User: The target is the cyclophilin TM1367-like domain-containing protein from Thermocladium.

Target sequence: MKLILKFKDGTMVEVKVETSSSPVTVSKLIAAAPLNSSMIRAGPEAIIPLDLGVGPETFRTFARRGEVIYIPKSKQLIIAINNVDLGDRVNPIGFLLGDPDKLRPGPITIQRGD

Starting minibinder: MKVNFSGIKTLEEFFAMFTAMFDEQDARIAAAEKRSKAEAERERRELEEITRQFEEEYDRRFRRAA

The predicted pose of the binder on its target:
Amino acid sequence: MKLILKFKDGTMVEVKVETSSSPVTVSKLIAAAPLNSSMIRAGPEAIIPLDLGVGPETFRTFARRGEVIYIPKSKQLIIAINNVDLGDRVNPIGFLLGDPDKLRPGPITIQRGD
Amino acid sequence: MKVNFSGIKTLEEFFAMFTAMFDEQDARIAAAEKRSKAEAERERRELEEITRQFEEEYDRRFRRAA
């Protein structure tokens, strides 16, 4: 299962979705697509505001470069540009297929990739 | 240009303003491209500056404490 992040300039990156860690969060995200949001880069994170209405599903508290993770407490989907300690329980979604350095700030669309 | 953040209190408001300003500046770039490459380049640099200010402001006010 893949999701596509589409940037304002027309470029796209794909996310390989993994359902085993956070099945409820993944289900809610897929059901919400297609959706519009925006992205900003902040140090080791690309941040996308997003309220999926889910609580923590794992005991994970960190992200490795390239991982896509939902943070229930802050209502954010994030993509790790570099390894980062997130400071609270998070819900892994999957990983970016491509280079996190290609992420573009600005408006985005998240849509299903199949 | 200098972005005025004084009315922004929440992260939701922050991202809403970012999106609105980004789209407005993107439209100015498109209009400038019809006039000249130099004008379009100036408007693109302005978009980069606006984006930088939002990223810096996020780090200042909203980034989770280390």
């Amino acid at each position: 299962m893949k999701l596509i992040l589409k940037f304002k300039d027309g470029t796209m990156v794909e996310v390989k979705v993994e359902t085993s860690s956070s099945p409820v969060t993944v289900s809610k995200l897929i059901a919400a697509a297609p959706l519009n949001s925006s992205m900003i880069r902040a140090g080791p994170e690309a941040i996308i505001p997003l309220d999926l209405g889910v609580g923590p599903e794992t005991f994970r508290t960190f992200a490795r470069r390239g991982e896509v993770i939902y943070i229930p407490k802050s209502k954010q989907l994030i993509i790790a540009i570099n390894n980062v300690d997130l400071g609270d329980r998070v819900n892994p979604i999957g990983f970016l297929l491509g280079d996190p350095d290609k992420l573009r700030p600005g408006p985005i669309t998240i849509q299903r990739g199949d | 240009m200098k972005v005025n953040f004084s009315g922004i209190k929440t992260l939701e408001e922050f991202f809403a303003m970012f999106t609105a300003m980004f789209d407005e500046q993107d439209a100015r770039i498109a209009a400038a491209e019809k006039r000249s490459k130099a004008e379009a380049e100036r408007e693109r640099r302005e978009l980069e500056e606006i984006t930088r200010q939002f990223e810096e402001e996020y780090d200042r006010r909203f980034r989770r404490a280390a």

Every structure and effect on binding here comes from computation, not experiment.

The binder's E55, in helix 2, lies against the target's I40 and R41 and hydrogen-bonds to the R41 backbone. What does E55L do?

Advisor: It brings a large predicted loss, and the model cannot place the binder reliably. Leucine's side chain cannot make that hydrogen bond, which may be why. The starting design remains the template, the best so far and the basis for the next mutant.

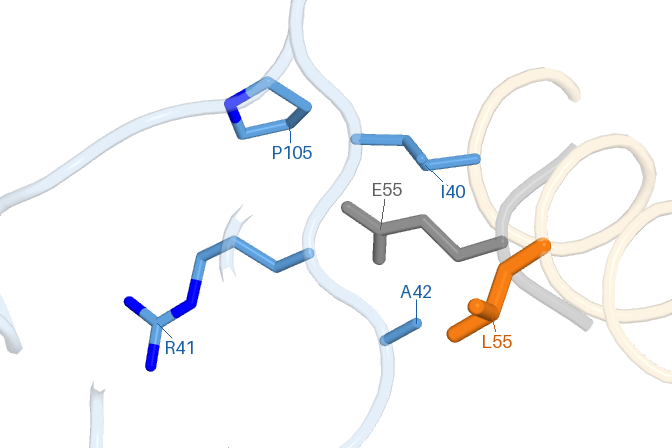
E55L beside the target's I40, R41, A42 and P105, with the old side chain gray, the new one orange and target residues blue. The close-ups each come from a single predicted structure, whose polar contacts are dashed; only those that persist from model to model count as bonds in the text.

User: What about F54L? This helix 2 phenylalanine only grazes the target's I40.

Advisor: The mutant underperforms in silico and has no dependable docked position. So faint a contact hardly explains that, though the ring may support the binder's own fold.

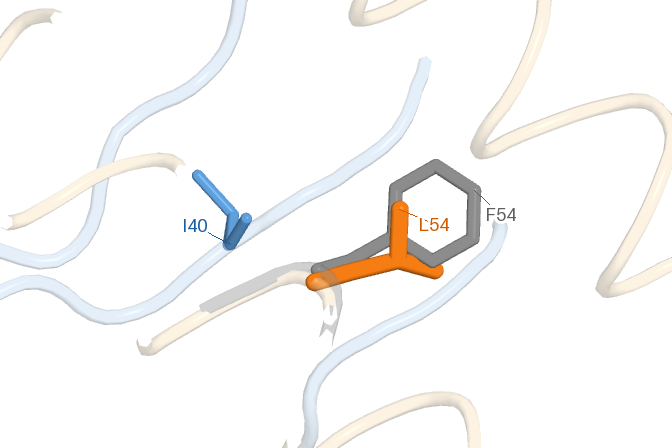
F54L near the target's I40.

User: The binder's loop residue R64 forms a salt bridge with the target's E45 and a hydrogen bond with its Q76. How does R64Y fare?

Advisor: It is less likely to bind, by the model. Y64 finds no lasting partner, and the binder's F14 loses touch with the target's I40. A neutral ring presumably cannot replace a positive charge facing glutamate.

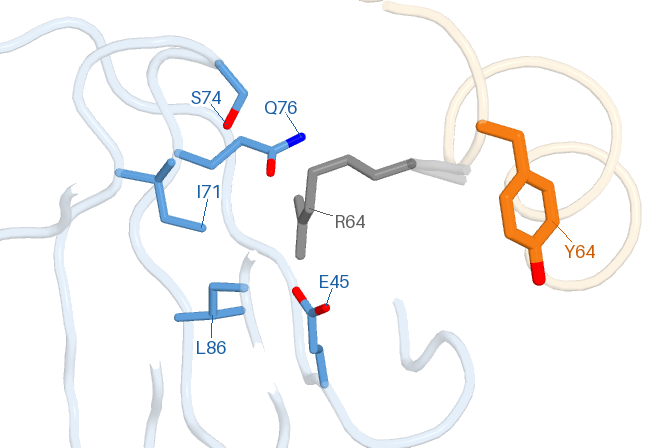
R64Y with the target's E45, S74 and Q76.

User: In helix 1, F18 rests on the target's G106. And F18V?

Advisor: That is a predicted loss. V18 just brushes the target's S38 and I40. The binder gains contacts elsewhere with S38, P105 and L86, but its F22 and D23 let go of the target's K8, and its R63 loses a hydrogen bond to the A42 backbone. Valine is probably too short to cover the surface at glycine.

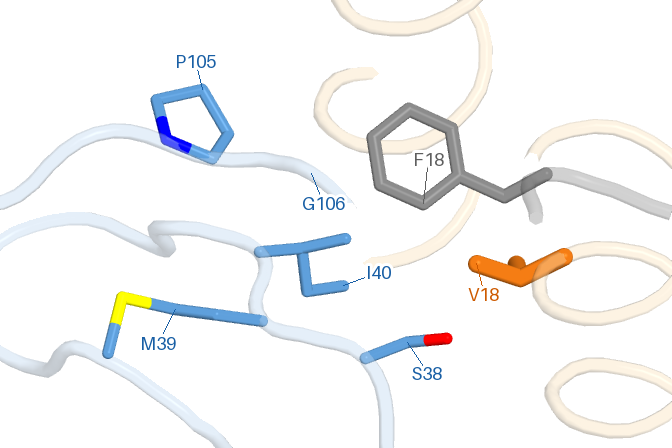
F18V among the target's S38, I40 and G106.

User: What if R64F replaces the arginine that links to the target's E45 and Q76?

Advisor: It underperforms in silico. F64 makes no persistent contact, while the binder's F14 leaves the target's I40 and its T19 stops hydrogen-bonding to the target's S38. As with tyrosine, ring bulk seems a poor substitute for charge.

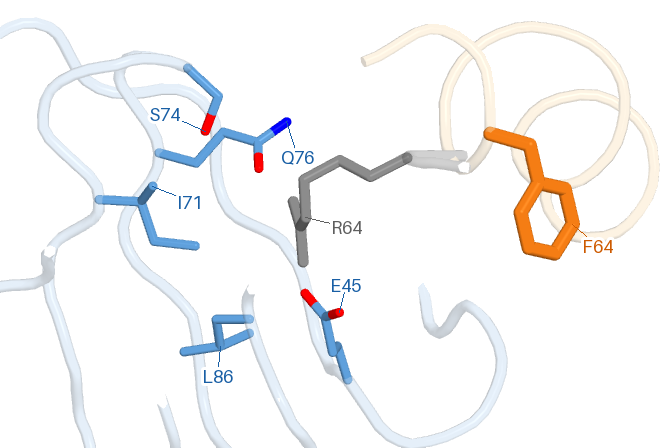
R64F with the target's E45, Q76 and L86.

User: F14L+D23N changes two helix 1 residues: F14 touches the target's I40, and D23 forms a salt bridge with its K8. What happens?

Advisor: The pair outperforms the start in silico and becomes the template. L14 has no stable target contact, and N23 hydrogen-bonds to K8. The binder's L11 now reaches the target's Q76 and its F15 spreads onto S38 and M39, although its R63 no longer rests against A42. Helix 1 may settle better, but neither mutation can be credited alone.

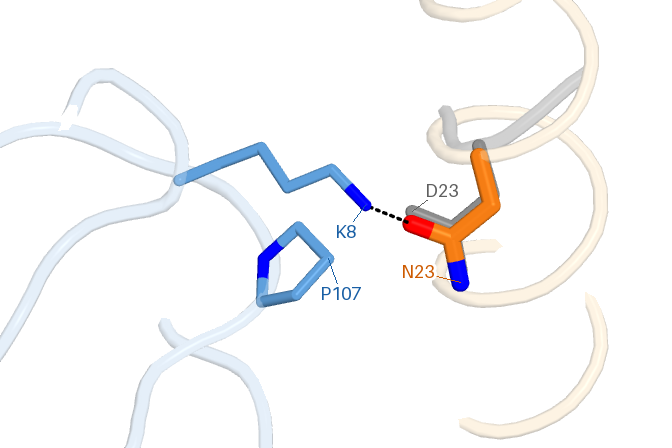
D23N beside the target's K8 and P107.

User: In this template, E55 keeps its contacts and also forms a salt bridge with the target's R41, while R64 still holds the target's E45 and Q76. How about E55Q+R64S?

Advisor: The predicted loss is large, with no reliable binding mode. Removing two salt bridges is a plausible cause, though their shares cannot be separated.

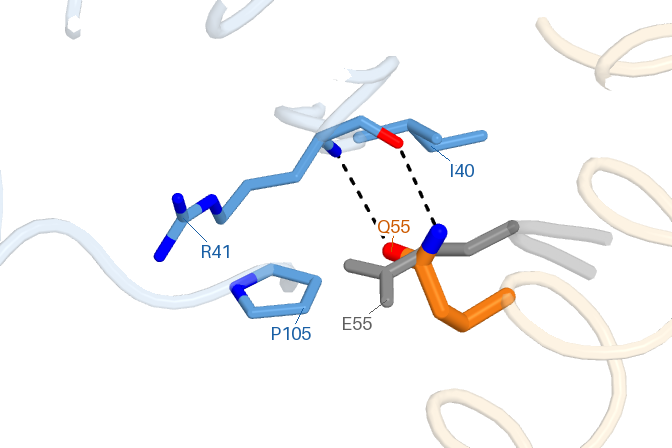
E55Q with the target's I40, R41 and P105.

User: On helix 1, F18 now covers the target's I40, P105 and G106, and D26 leans on its K8. What does F18Y+D26L give?

Advisor: A mutant less likely to bind, by the model. Y18 keeps I40 and G106 but not P105, and L26 still meets K8. The binder's R64 picks up the target's S74, but its L11 leaves Q76 and its N23 loses the bond to K8. Those losses may matter, and either mutation could be responsible.

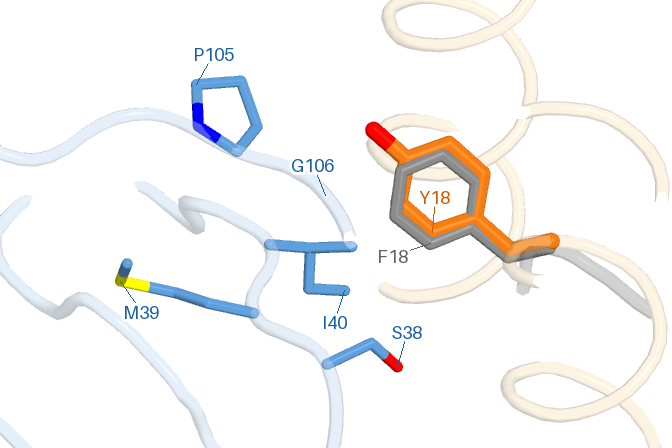
F18Y among the target's I40, P105 and G106.

User: And E55Y, replacing the glutamate that sits on the target's I40 and bonds to its R41?

Advisor: It underperforms badly in silico, leaving the binder's placement uncertain. Tyrosine is bulky and uncharged, so it probably cannot reproduce the grip on R41.

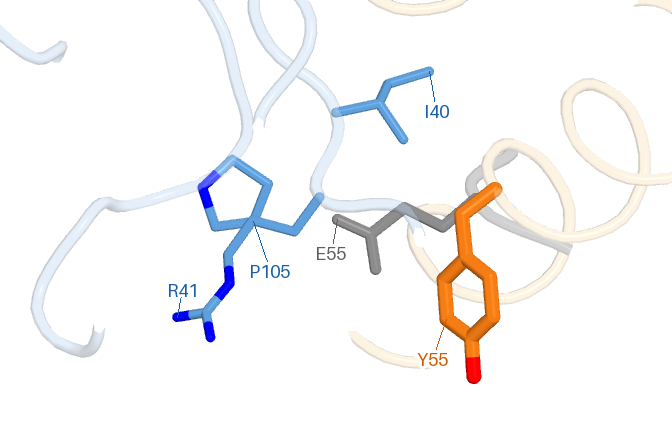
E55Y beside the target's I40, R41 and P105.

User: F22, in helix 1, nestles against the target's K8, G106 and P107. What comes of F22Y?

Advisor: The prediction is essentially unchanged, so the template keeps F22. Y22 touches the same residues, suggesting that the ring does the work and the hydroxyl adds little.

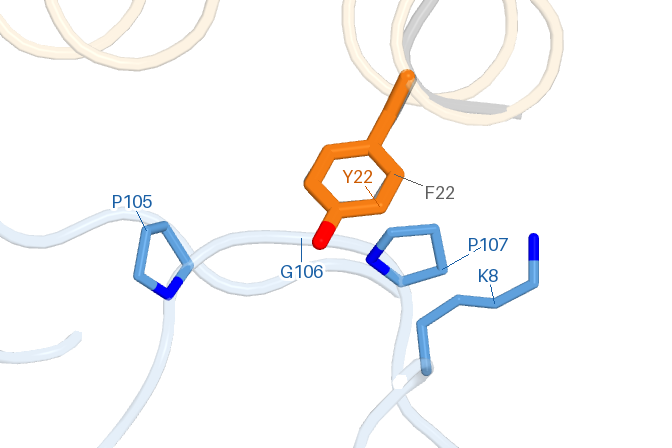
F22Y with the target's K8, G106 and P107.

User: F15, in helix 1, contacts the target's S38, M39, I40, I47 and P49, while E55 engages its I40 and R41. What about F15R+E55R?

Advisor: By the model, this mutant is far less likely to bind, and no trustworthy complex emerges. One arginine brings charge to a largely nonpolar patch, and the other may repel R41. Either could be costly.

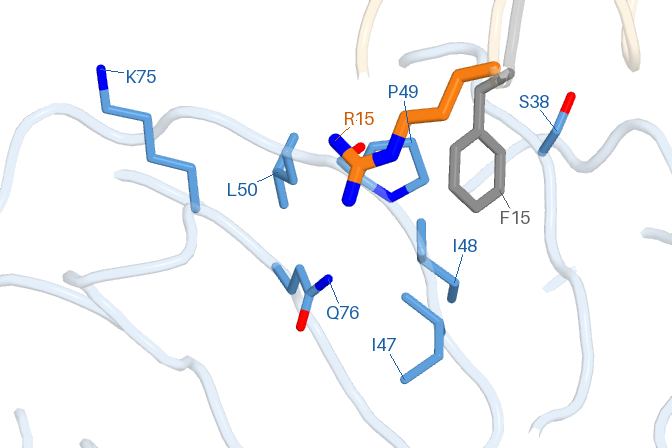
F15R laid onto the earlier design's pose, near the target's S38, I47 and P49.

User: The binder's D26 lies against the target's K8. How does D26H do?

Advisor: It yields a predicted gain and joins F14L+D23N in the template. H26 also lies against K8 and no other contact changes, so the contacts do not explain the improvement.

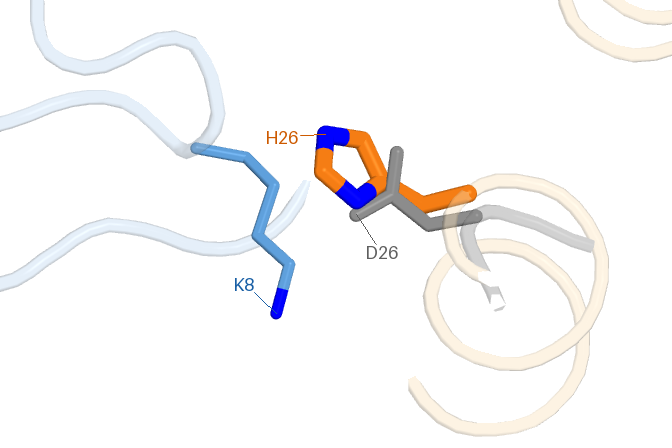
D26H next to the target's K8.

User: On this template, E55 still meets the target's I40 and pairs with its R41. What does E55Y do here?

Advisor: Again there is a large predicted loss and no convincing docked arrangement. Histidine over on helix 1 apparently does nothing to ease the need for this glutamate.

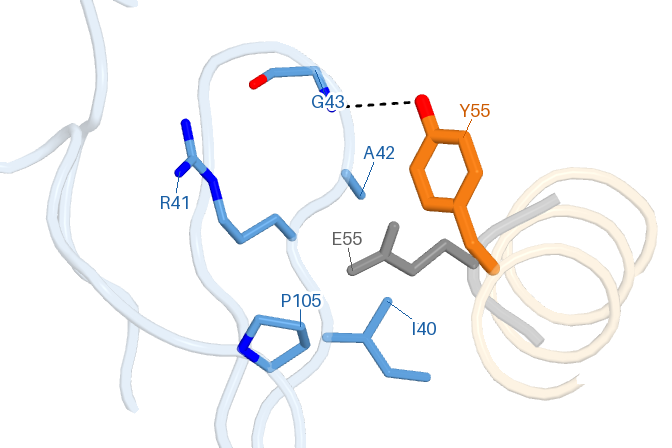
E55Y among the target's I40, R41, A42 and G43.

User: T19, in helix 1, hydrogen-bonds to the target's S38, and E55 bonds to its R41. What is predicted for T19V+E55K?

Advisor: It underperforms by a wide margin in silico. V19, lacking a hydroxyl, only skims the target's S38 and P107. K55 touches the target's R41 and A42 without the former hydrogen bond or salt bridge, and the binder's F22 gains P105. Charge reversal is a likely culprit, but T19V may contribute.

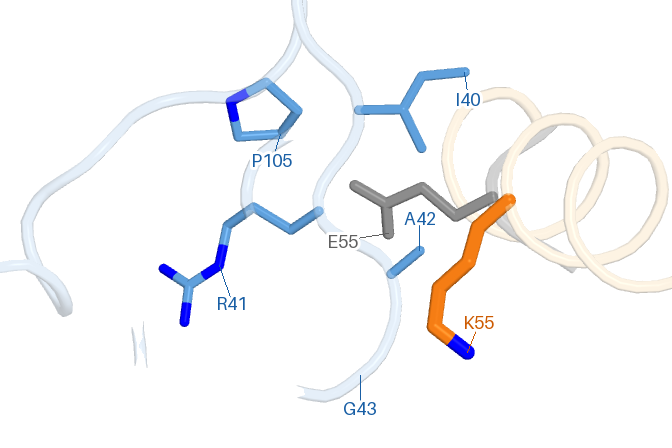
E55K with the target's I40, R41 and A42.

User: R64 now touches the target's S74 as well as bonding to its E45 and Q76. And R64Q?

Advisor: Binding becomes less likely, by the model. Q64 holds no consistent contact. Polarity alone seems insufficient: like the aromatic replacements, glutamine lacks arginine's long, positively charged side chain.

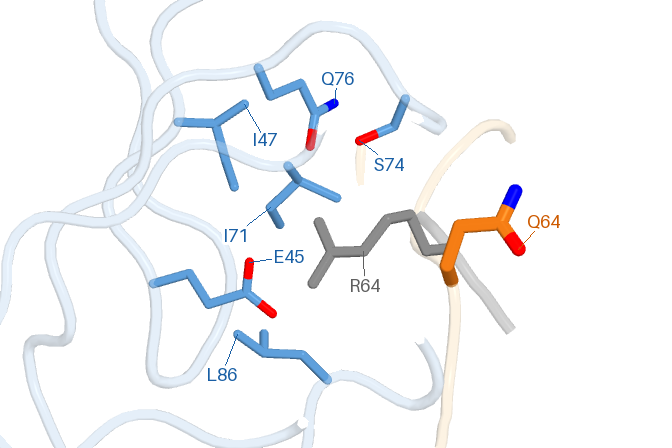
R64Q near the target's E45, S74 and Q76.

User: What about E55D, at the binder's contact with the target's I40 and R41?

Advisor: The predicted loss is large, and the model settles on no clear placement. Aspartate keeps the charge but is one carbon shorter. Engaging both the backbone and side chain of R41 appears to take glutamate's reach as well as its charge.

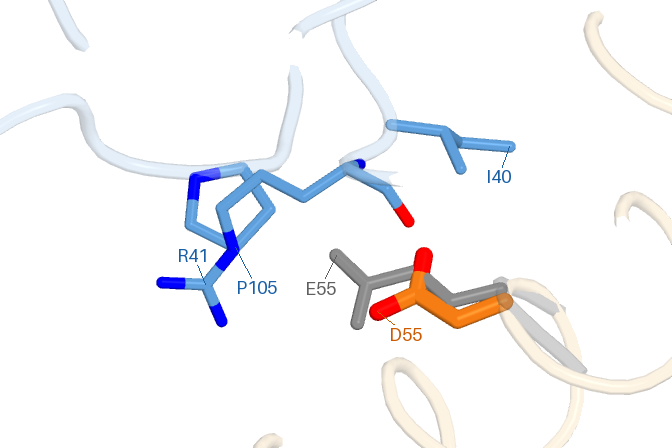
E55D laid onto the earlier design's pose, beside the target's I40, R41 and P105.

User: The binder's N23 hydrogen-bonds to the target's K8. How does N23W fare?

Advisor: It falls far below the template in silico. W23 lies against the target's K8 and P107, and the binder's F18 picks up P105, but the hydrogen bond is gone. A small polar residue probably suits the lysine's charged tip better than a large ring does.

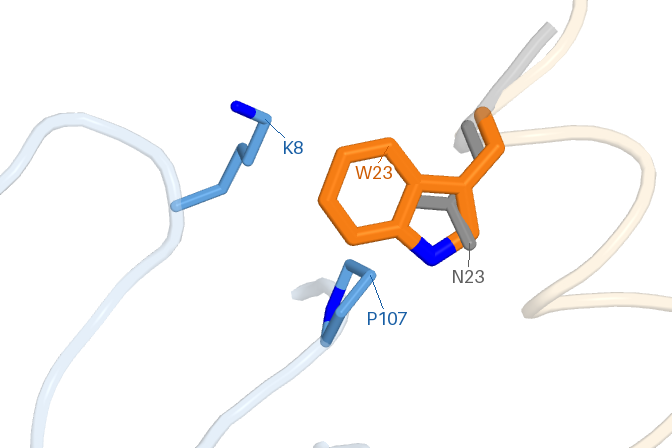
N23W with the target's K8 and P107.

User: F15 currently sits against the target's S38, M39, I40 and P49. What does F15Y do?

Advisor: This mutant is more likely to bind, by the model, and becomes the template. Y15 keeps those contacts and adds a hydrogen bond to the backbone of the target's I47, while the binder's F18 gains P105. The likely benefit is a hydroxyl that finds a partner without sacrificing the ring's packing.

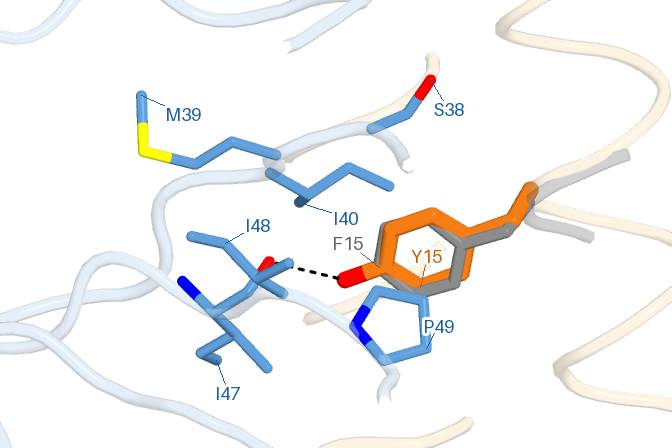
F15Y among the target's S38, M39, I40, I47 and P49.

User: L11, in helix 1, makes only glancing contact with the target's Q76. And L11M?

Advisor: It outperforms the template in silico and is kept. M11 is just as marginal at Q76, but the binder's E55 gains the target's P105 and its R64 gains L86. Flexible methionine may let the helices seat differently, though its own contact does not explain the result.

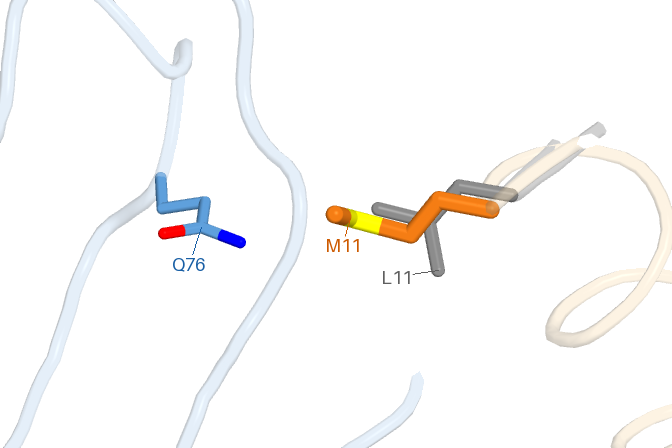
L11M near the target's Q76.

User: Which design is best overall?

Advisor: The one carrying L11M+F14L+F15Y+D23N+D26H. It shows a large predicted gain over the start, and its interface is modelled with confidence.

Final sequence: MKVNFSGIKTMEELYAMFTAMFNEQHARIAAAEKRSKAEAERERRELEEITRQFEEEYDRRFRRAA

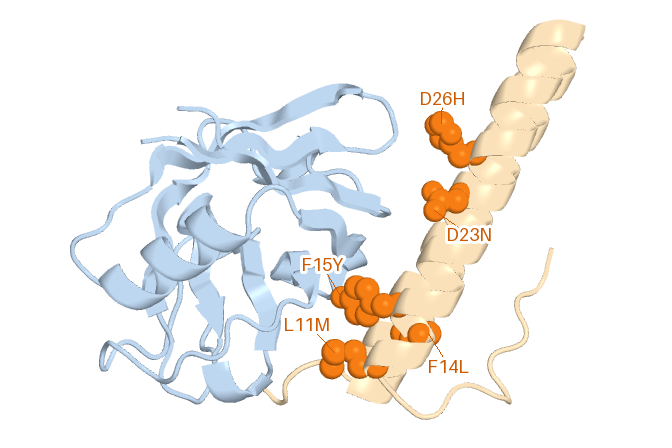
The whole final complex, with the target pale blue, the binder pale orange and side chains that differ from the start as orange spheres.

User: What does this target want from a binder?

Advisor: The predictions favor aromatic packing from helix 1, combined with precisely placed charges on helix 2 and the following loop. Tyrosine at binder position 15 covers the target's S38, M39, I40 and P49 and bonds to its I47 backbone. Phenylalanine at 18 covers the target's I40, P105 and G106, and either ring serves at 22. Near the target's K8, the favored design has a small polar asparagine at 23 and histidine at 26. Methionine at 11 seems to help indirectly, while leucine at 14 appears only together with N23.

Above all, the predictions favor glutamate at 55 facing the target's R41, followed by arginine at 64 facing its E45 and Q76. The binder's T19, T51 and Y58 also line the interface, though no mutant isolates their roles. The model argues against shortening, neutralizing or reversing the charge of E55, putting uncharged residues at 64, shrinking F18 or F54, and placing tryptophan at 23.